# Reshaping a minibinder's interface with RAD1

The starting design was a 65-residue minibinder against the RAD1 homolog of a jawed vertebrate, a subunit of the 9-1-1 DNA damage checkpoint clamp.

Target sequence: MPLSTQSQGDDEQYVLVANLDNARNLSNILKAITFKDHAIFTATTNGLKVTVEDSKCLQANAFIQAEIFQEFTIREDLVAFQINLTVLLDCLNIFGGTTTPGVSTALRMCYRGYGYPLTLFLEEGGVVTVYIIHFWETKSS

Starting design: NEEDEDKEIYTFKIEVEYAGMILTIILLFRKKDEKEAEKRMRKIVKKIKKALGGDNKYIITRIKN

The binder's second strand lay alongside a target strand, with binder Thr24, Ile26, Leu28 and Arg30 making backbone hydrogen bonds to target Phe63, Asn61, Gln59 and Cys57, respectively. From the binder's helix, Ile44, Ile48, Ala51 and Leu52 covered a target helix and the loop after it, from Asn28 to Phe35. Tyr18, on the binder's first strand, reached the same target helix.

Every structure and binding outcome described here was predicted by computer, not measured. Each mutant was built on and compared with the best design so far, called the baseline.

1. K47Q replaced a lysine on the binder's helix that only grazed target Phe35. The mutant was a better predicted binder and became the baseline. Gln47 hydrogen-bonded to the backbone of target Lys31 and Ala32 and rested against Ala32 and Phe35. An amide suits the exposed carbonyls at the end of a helix, which may explain the gain.

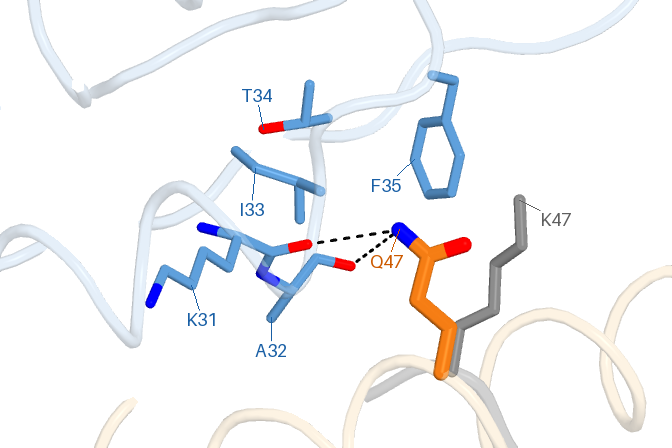
K47Q, with the old side chain in gray, the new one in orange and target Lys31 through Phe35 in blue. In every panel, a dashed line is a polar contact in that particular model; the text goes by what most predictions agree on, which may be fewer bonds.

2. I44R put arginine where the binder's helix had an isoleucine lying against target Phe35 and Leu58. This was a much poorer predicted binder, and Ile44 stayed. No reliable bound arrangement emerged, so there were no new contacts to interpret. In this background, a charge may have been hard to accommodate beside two hydrophobic residues.

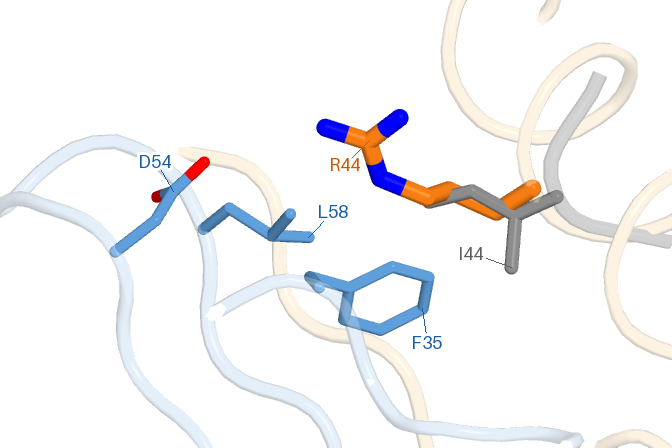
I44R beside target Phe35, Asp54 and Leu58.

3. I26E changed a binder strand residue whose backbone paired with target Asn61. The result was a much better predicted binder, and the substitution was kept. Glu26 preserved the pairing and added a side-chain hydrogen bond to Asn61. A carboxylate can accept a bond from asparagine's amide, as isoleucine cannot, and that likely reinforced the joined strands.

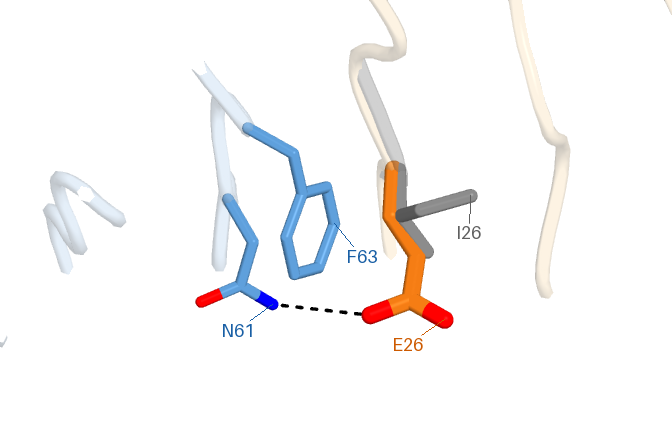
I26E across from target Asn61 and Phe63.

4. I25M altered the neighboring strand position, where isoleucine nestled against target Ile33 and Ala62. It gave a much poorer predicted binder and was discarded. Met25 touched Ala62 but not Ile33, and binder Glu26 lost its side-chain bond to target Asn61. The compact, branched isoleucine probably fitted this spot more closely and helped hold the strand in place.

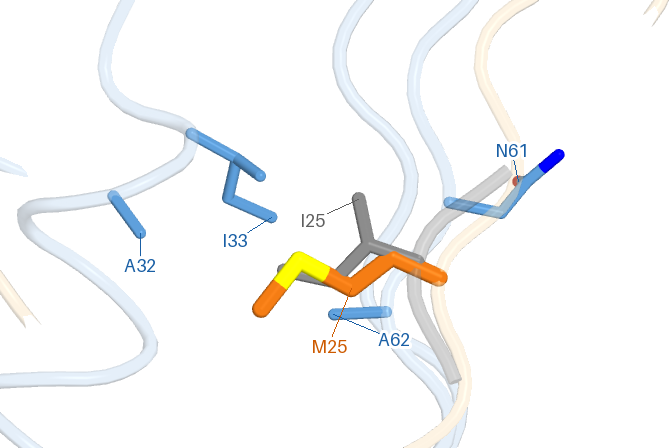
I25M among target Ala32, Ile33, Asn61 and Ala62.

5. E3N, D6G and F29I came together. The first two were in a binder loop without lasting target contact, while Phe29, on the second strand, leaned on target Leu58. A better predicted binder resulted, and all three entered the baseline. Ile29 only brushed target Cys57 and Leu58, but binder Arg30 now lay against Cys57, and Gln47 held steadier contact with target Phe35. A smaller side chain may have let the surfaces settle together, though no single substitution can be credited.

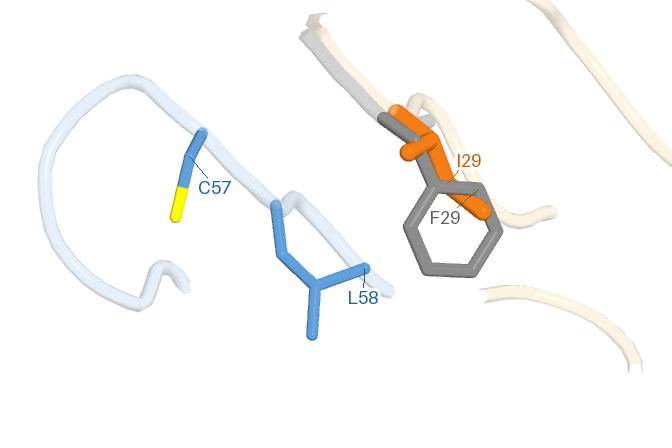
F29I next to target Cys57 and Leu58.

6. A19I enlarged a binder loop residue that touched target Asn25. The mutant was neither a better nor a poorer predicted binder, so alanine remained. Ile19 reached target Ile68 as well as Asn25, but the extra hydrophobic contact brought no evident benefit.

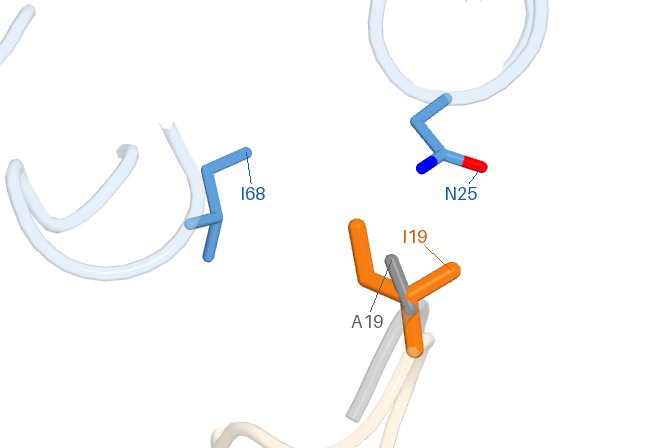
A19I with target Asn25 and Ile68.

7. I48W placed tryptophan on the binder's helix, where isoleucine sat against target Ala32. This mutant was a far poorer predicted binder and was dropped. Trp48 still touched Ala32 and bonded to its backbone, and new hydrogen bonds formed elsewhere. However, binder Gln47 lost its bonds to target Lys31 and Ala32 and its contact with Phe35. The bulky ring probably shifted how the two helices met.

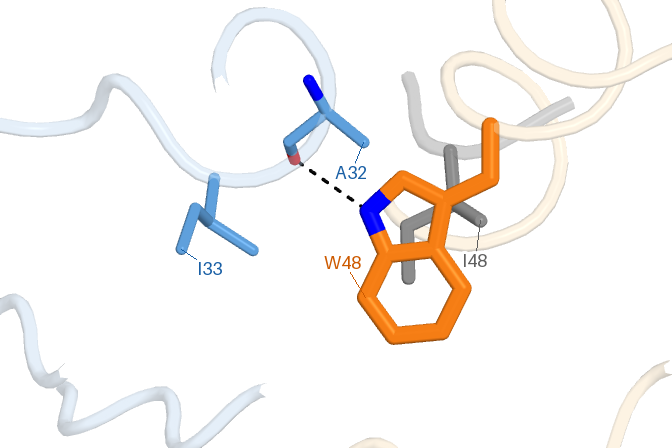
I48W facing target Ala32 and Ile33.

8. T24W replaced a binder strand threonine that paired with the backbone of target Phe63 and also lay against that residue. Tryptophan made for a poorer predicted binder and was not kept. Both interactions survived, while binder Ala19 lost touch with target Asn25. The local contacts do not explain the decline.

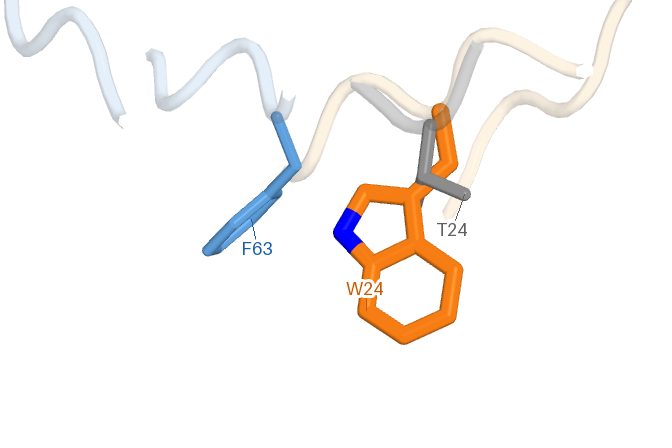
T24W alongside target Phe63.

9. I44R was tried again, now in a baseline that had gained I26E, E3N, D6G and F29I. Binder Ile44 still touched target Phe35 and Leu58. This time the mutant was a comparable predicted binder, and the baseline stood. Arg44 met Phe35 and bonded to the backbone of target Ala32, while binder Gln47 lost its hydrogen bonds and its Phe35 contact. Arginine may have taken over glutamine's role, with the revised interface better able to absorb the change.

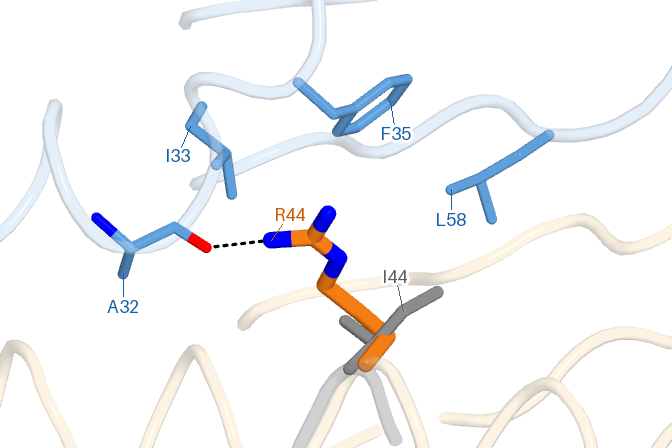
I44R near target Ala32, Ile33, Phe35 and Leu58.

10. I48M exchanged the binder helix isoleucine over target Ala32 for methionine. Predicted binding was essentially unchanged, and isoleucine stayed. Met48 kept the contact, although binder Gln47 lost its bond to Ala32 and its contact with target Phe35. A flexible chain of moderate size apparently fitted where tryptophan had not.

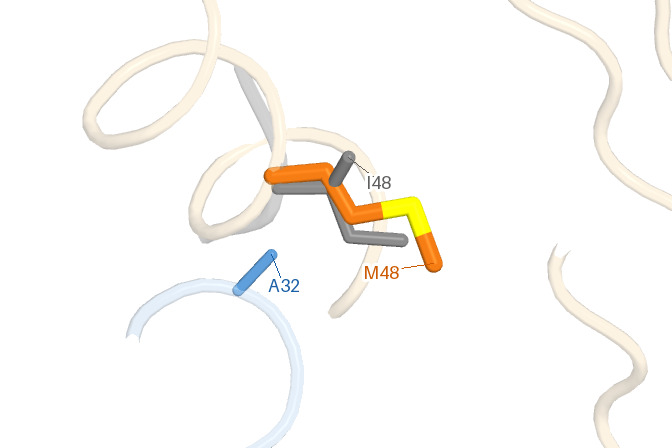
I48M over target Ala32.

11. R40V shortened a binder helix residue that skimmed target Asp54 and Leu58. The mutant was about as good a predicted binder as the baseline and was not adopted. Val40 had no lasting target contact, while binder Gln47 gained contact with target Ala32. Any attraction between the arginine and Asp54 seemed to count for little.

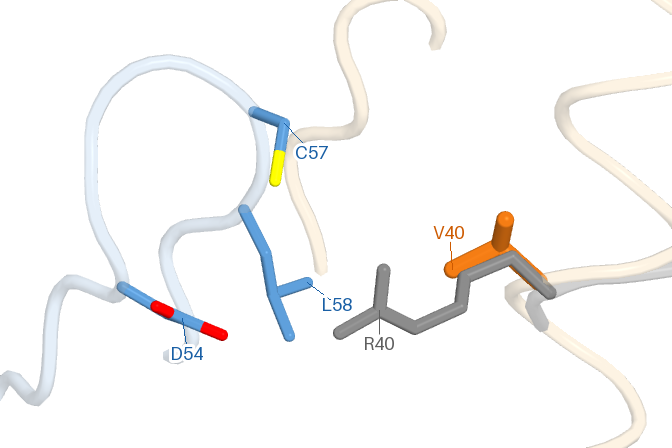
R40V with target Asp54, Cys57 and Leu58.

12. E26R, A51M and L52E changed the binder's strand and helix at once. Glu26 had bonded to target Asn61, Ala51 had touched target Lys31 and Ala32, and Leu52 had covered target Asn28, Ile29 and Ala32. The combination was a much poorer predicted binder and was set aside. It could not be placed on the target with confidence. Losing glutamate's hydrogen bond, crowding the alanine's site and putting charge into a hydrophobic contact are all plausible causes, but they cannot be separated here.

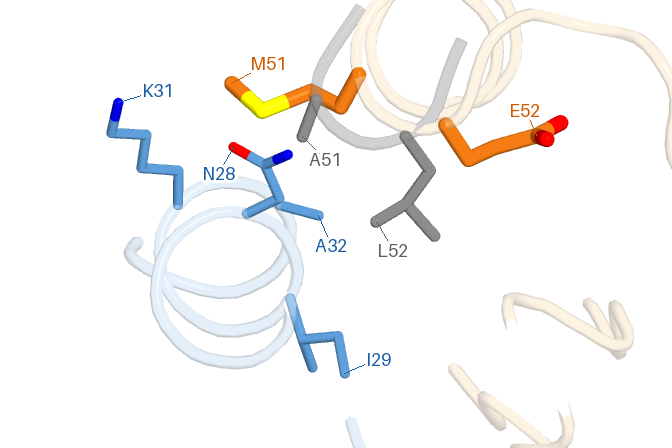
A51M and L52E with target Asn28, Ile29, Lys31 and Ala32.

13. I9T, T24P and L28I all fell on the binder's strands. Ile9 had no regular target partner, while Thr24 and Leu28 paired with target Phe63 and Gln59. Together they gave a similar predicted binder, and none was retained. Both pairings held, with proline presumably bonding through its carbonyl, since it lacks a backbone NH. Binder Ile28 added contact with Gln59, and binder Ile22 a backbone bond to target Gln65. Losses, including that between binder Ile25 and target Ile33, may have offset the gains.

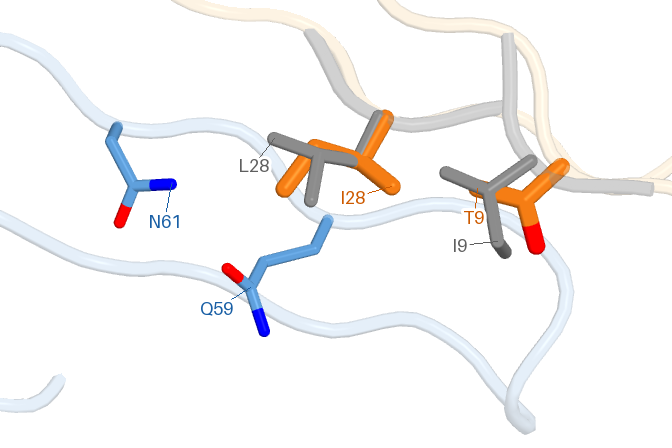
L28I and I9T, shown with target Gln59 and Asn61.

14. T24P and L28I, at the positions paired with target Phe63 and Gln59, were next combined with G54P, in a binder loop with no steady hold on the target. Again predicted binding hardly moved, and the baseline was unchanged. Pro54 found no partner, and the strand behaved much as before, gaining contacts with target Gln59 and Gln65 while losing Ile33.

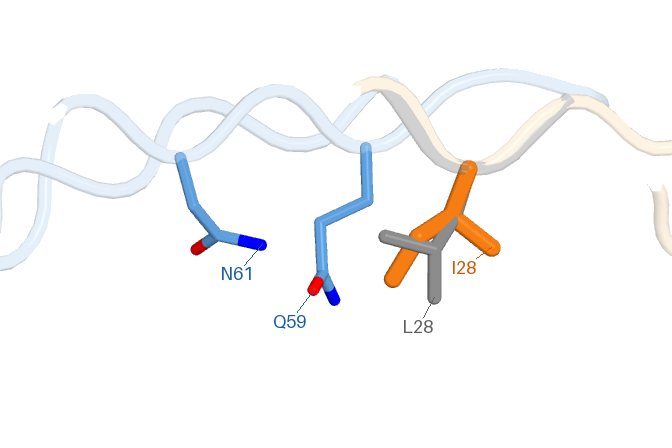
L28I opposite target Gln59 and Asn61.

15. Y18S, L28F and Q47H affected three parts of the binder. Tyr18 had lain against target Asn25 and Ile29 and bonded to Asn28, Leu28 had paired with target Gln59, and Gln47 had engaged target Lys31, Ala32 and Phe35. What emerged was a far poorer predicted binder, which was discarded. Ser18 lost all of tyrosine's contacts, His47 bonded only to Lys31 while touching Ala32, and Phe28 added contact with Gln59. Binder Glu26 also lost its side-chain bond to target Asn61. Removing the tyrosine is a reasonable suspect, but it was not tested alone.

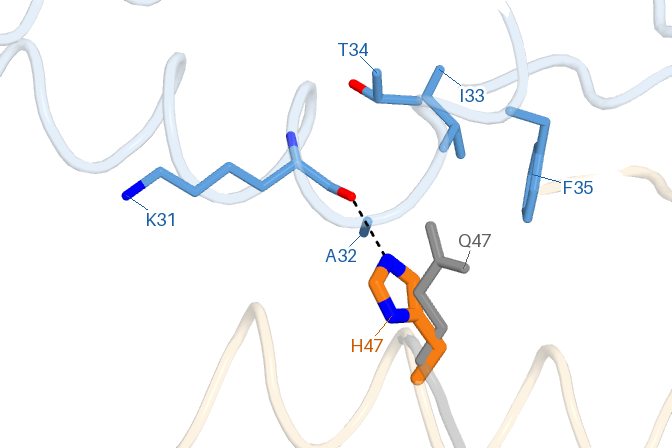
Q47H beside target Lys31 through Phe35.

16. L28I was tested by itself, at the binder position whose backbone paired with target Gln59. It proved an equivalent predicted binder, and leucine stayed. Ile28 kept the pairing and added side-chain contact with Gln59, which evidently contributed little.

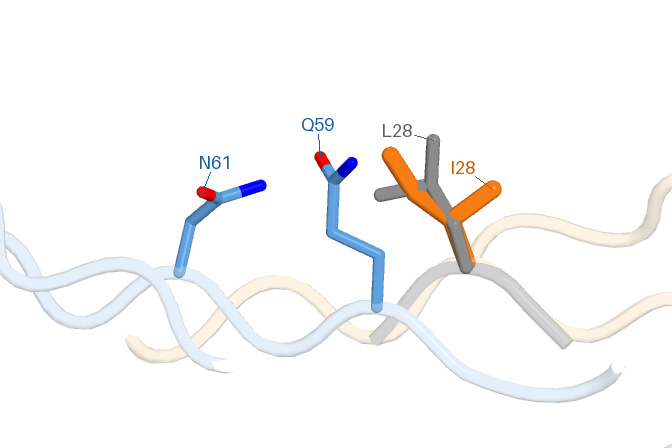
L28I next to target Gln59 and Asn61.

17. E26L replaced the binder glutamate that bonded to target Asn61 through both backbone and side chain. The mutant was a poorer predicted binder, so glutamate remained. Leu26 kept the backbone pairing and leaned on target Phe63, but could not make the side-chain bond. As with the original isoleucine, a hydrophobic residue seemed a less suitable partner for Asn61.

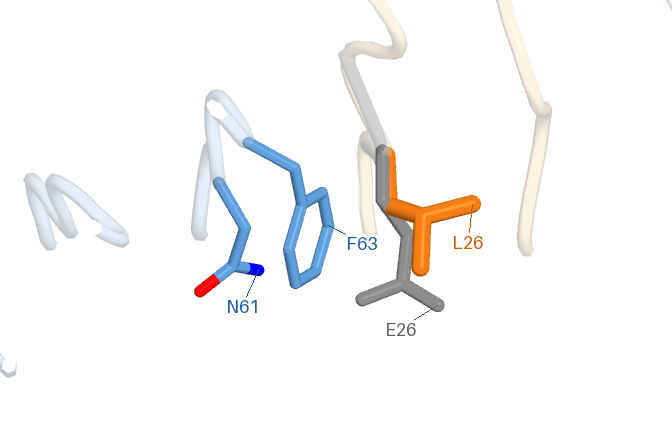
E26L across from target Asn61 and Phe63.

18. R40K swapped one positive side chain for another where the binder's helix lightly touched target Asp54 and Leu58. Predicted binding stayed about level, and the substitution was not kept. Lys40 made no persistent contact, which, together with the valine result, suggests a peripheral position.

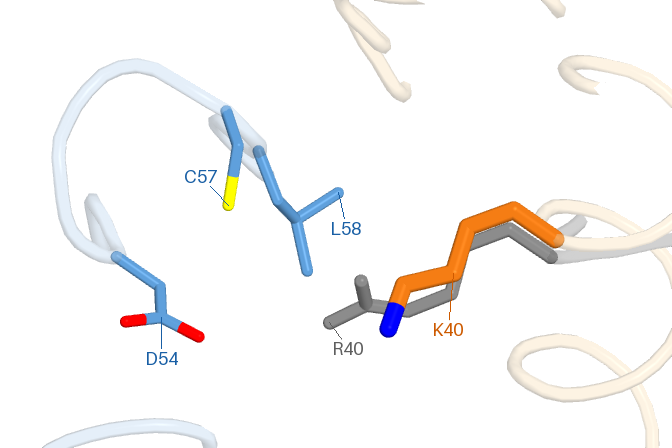
R40K near target Asp54, Cys57 and Leu58.

The best design overall was mutant 5, carrying E3N, D6G, I26E, F29I and K47Q. It was a much better predicted binder than the starting design, with a confidently modelled interface.

Final design: NENDEGKEIYTFKIEVEYAGMILTIELLIRKKDEKEAEKRMRKIVKQIKKALGGDNKYIITRIKN

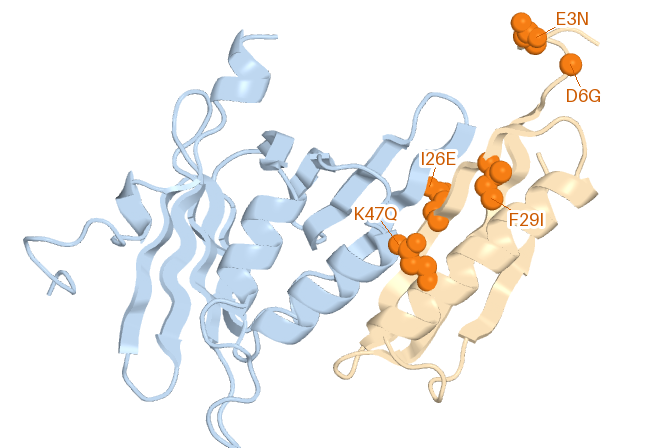
The final complex, with the target in pale blue, the binder in pale orange and side chains that differ from the start as orange spheres.

For this target, the predictions favor a binder that pairs a strand with target Cys57 through Phe63, using the backbone of binder positions 24, 26, 28 and 30. Two polar side chains improved that arrangement: glutamate at 26, bonding to target Asn61, and glutamine at 47, reaching the backbone of target Lys31 and Ala32. The glutamine's bonds could be lost without penalty when binder Arg44 supplied an alternative.

Between these sites, the favored design has mostly hydrophobic side chains of modest size: binder Leu23, Ile25 and Leu27 on the strand, and Ile44, Ile48, Ala51 and Leu52 on the helix. They cover a target surface that includes Ile29, Ala32, Ile33, Phe35, Leu58, Ala60 and Ala62. Binder Tyr18, Ala51 and Leu52 look worth preserving, though they were changed only in combinations. Binder positions 19, 28 and 40 tolerated the single substitutions tried, and extra contact there brought no predicted gain.

The predictions argue against tryptophan at binder positions 24 and 48, methionine at 25, and leucine or isoleucine at 26. Arginine at 44 is a risk, since it was very costly in one background and merely neutral in another.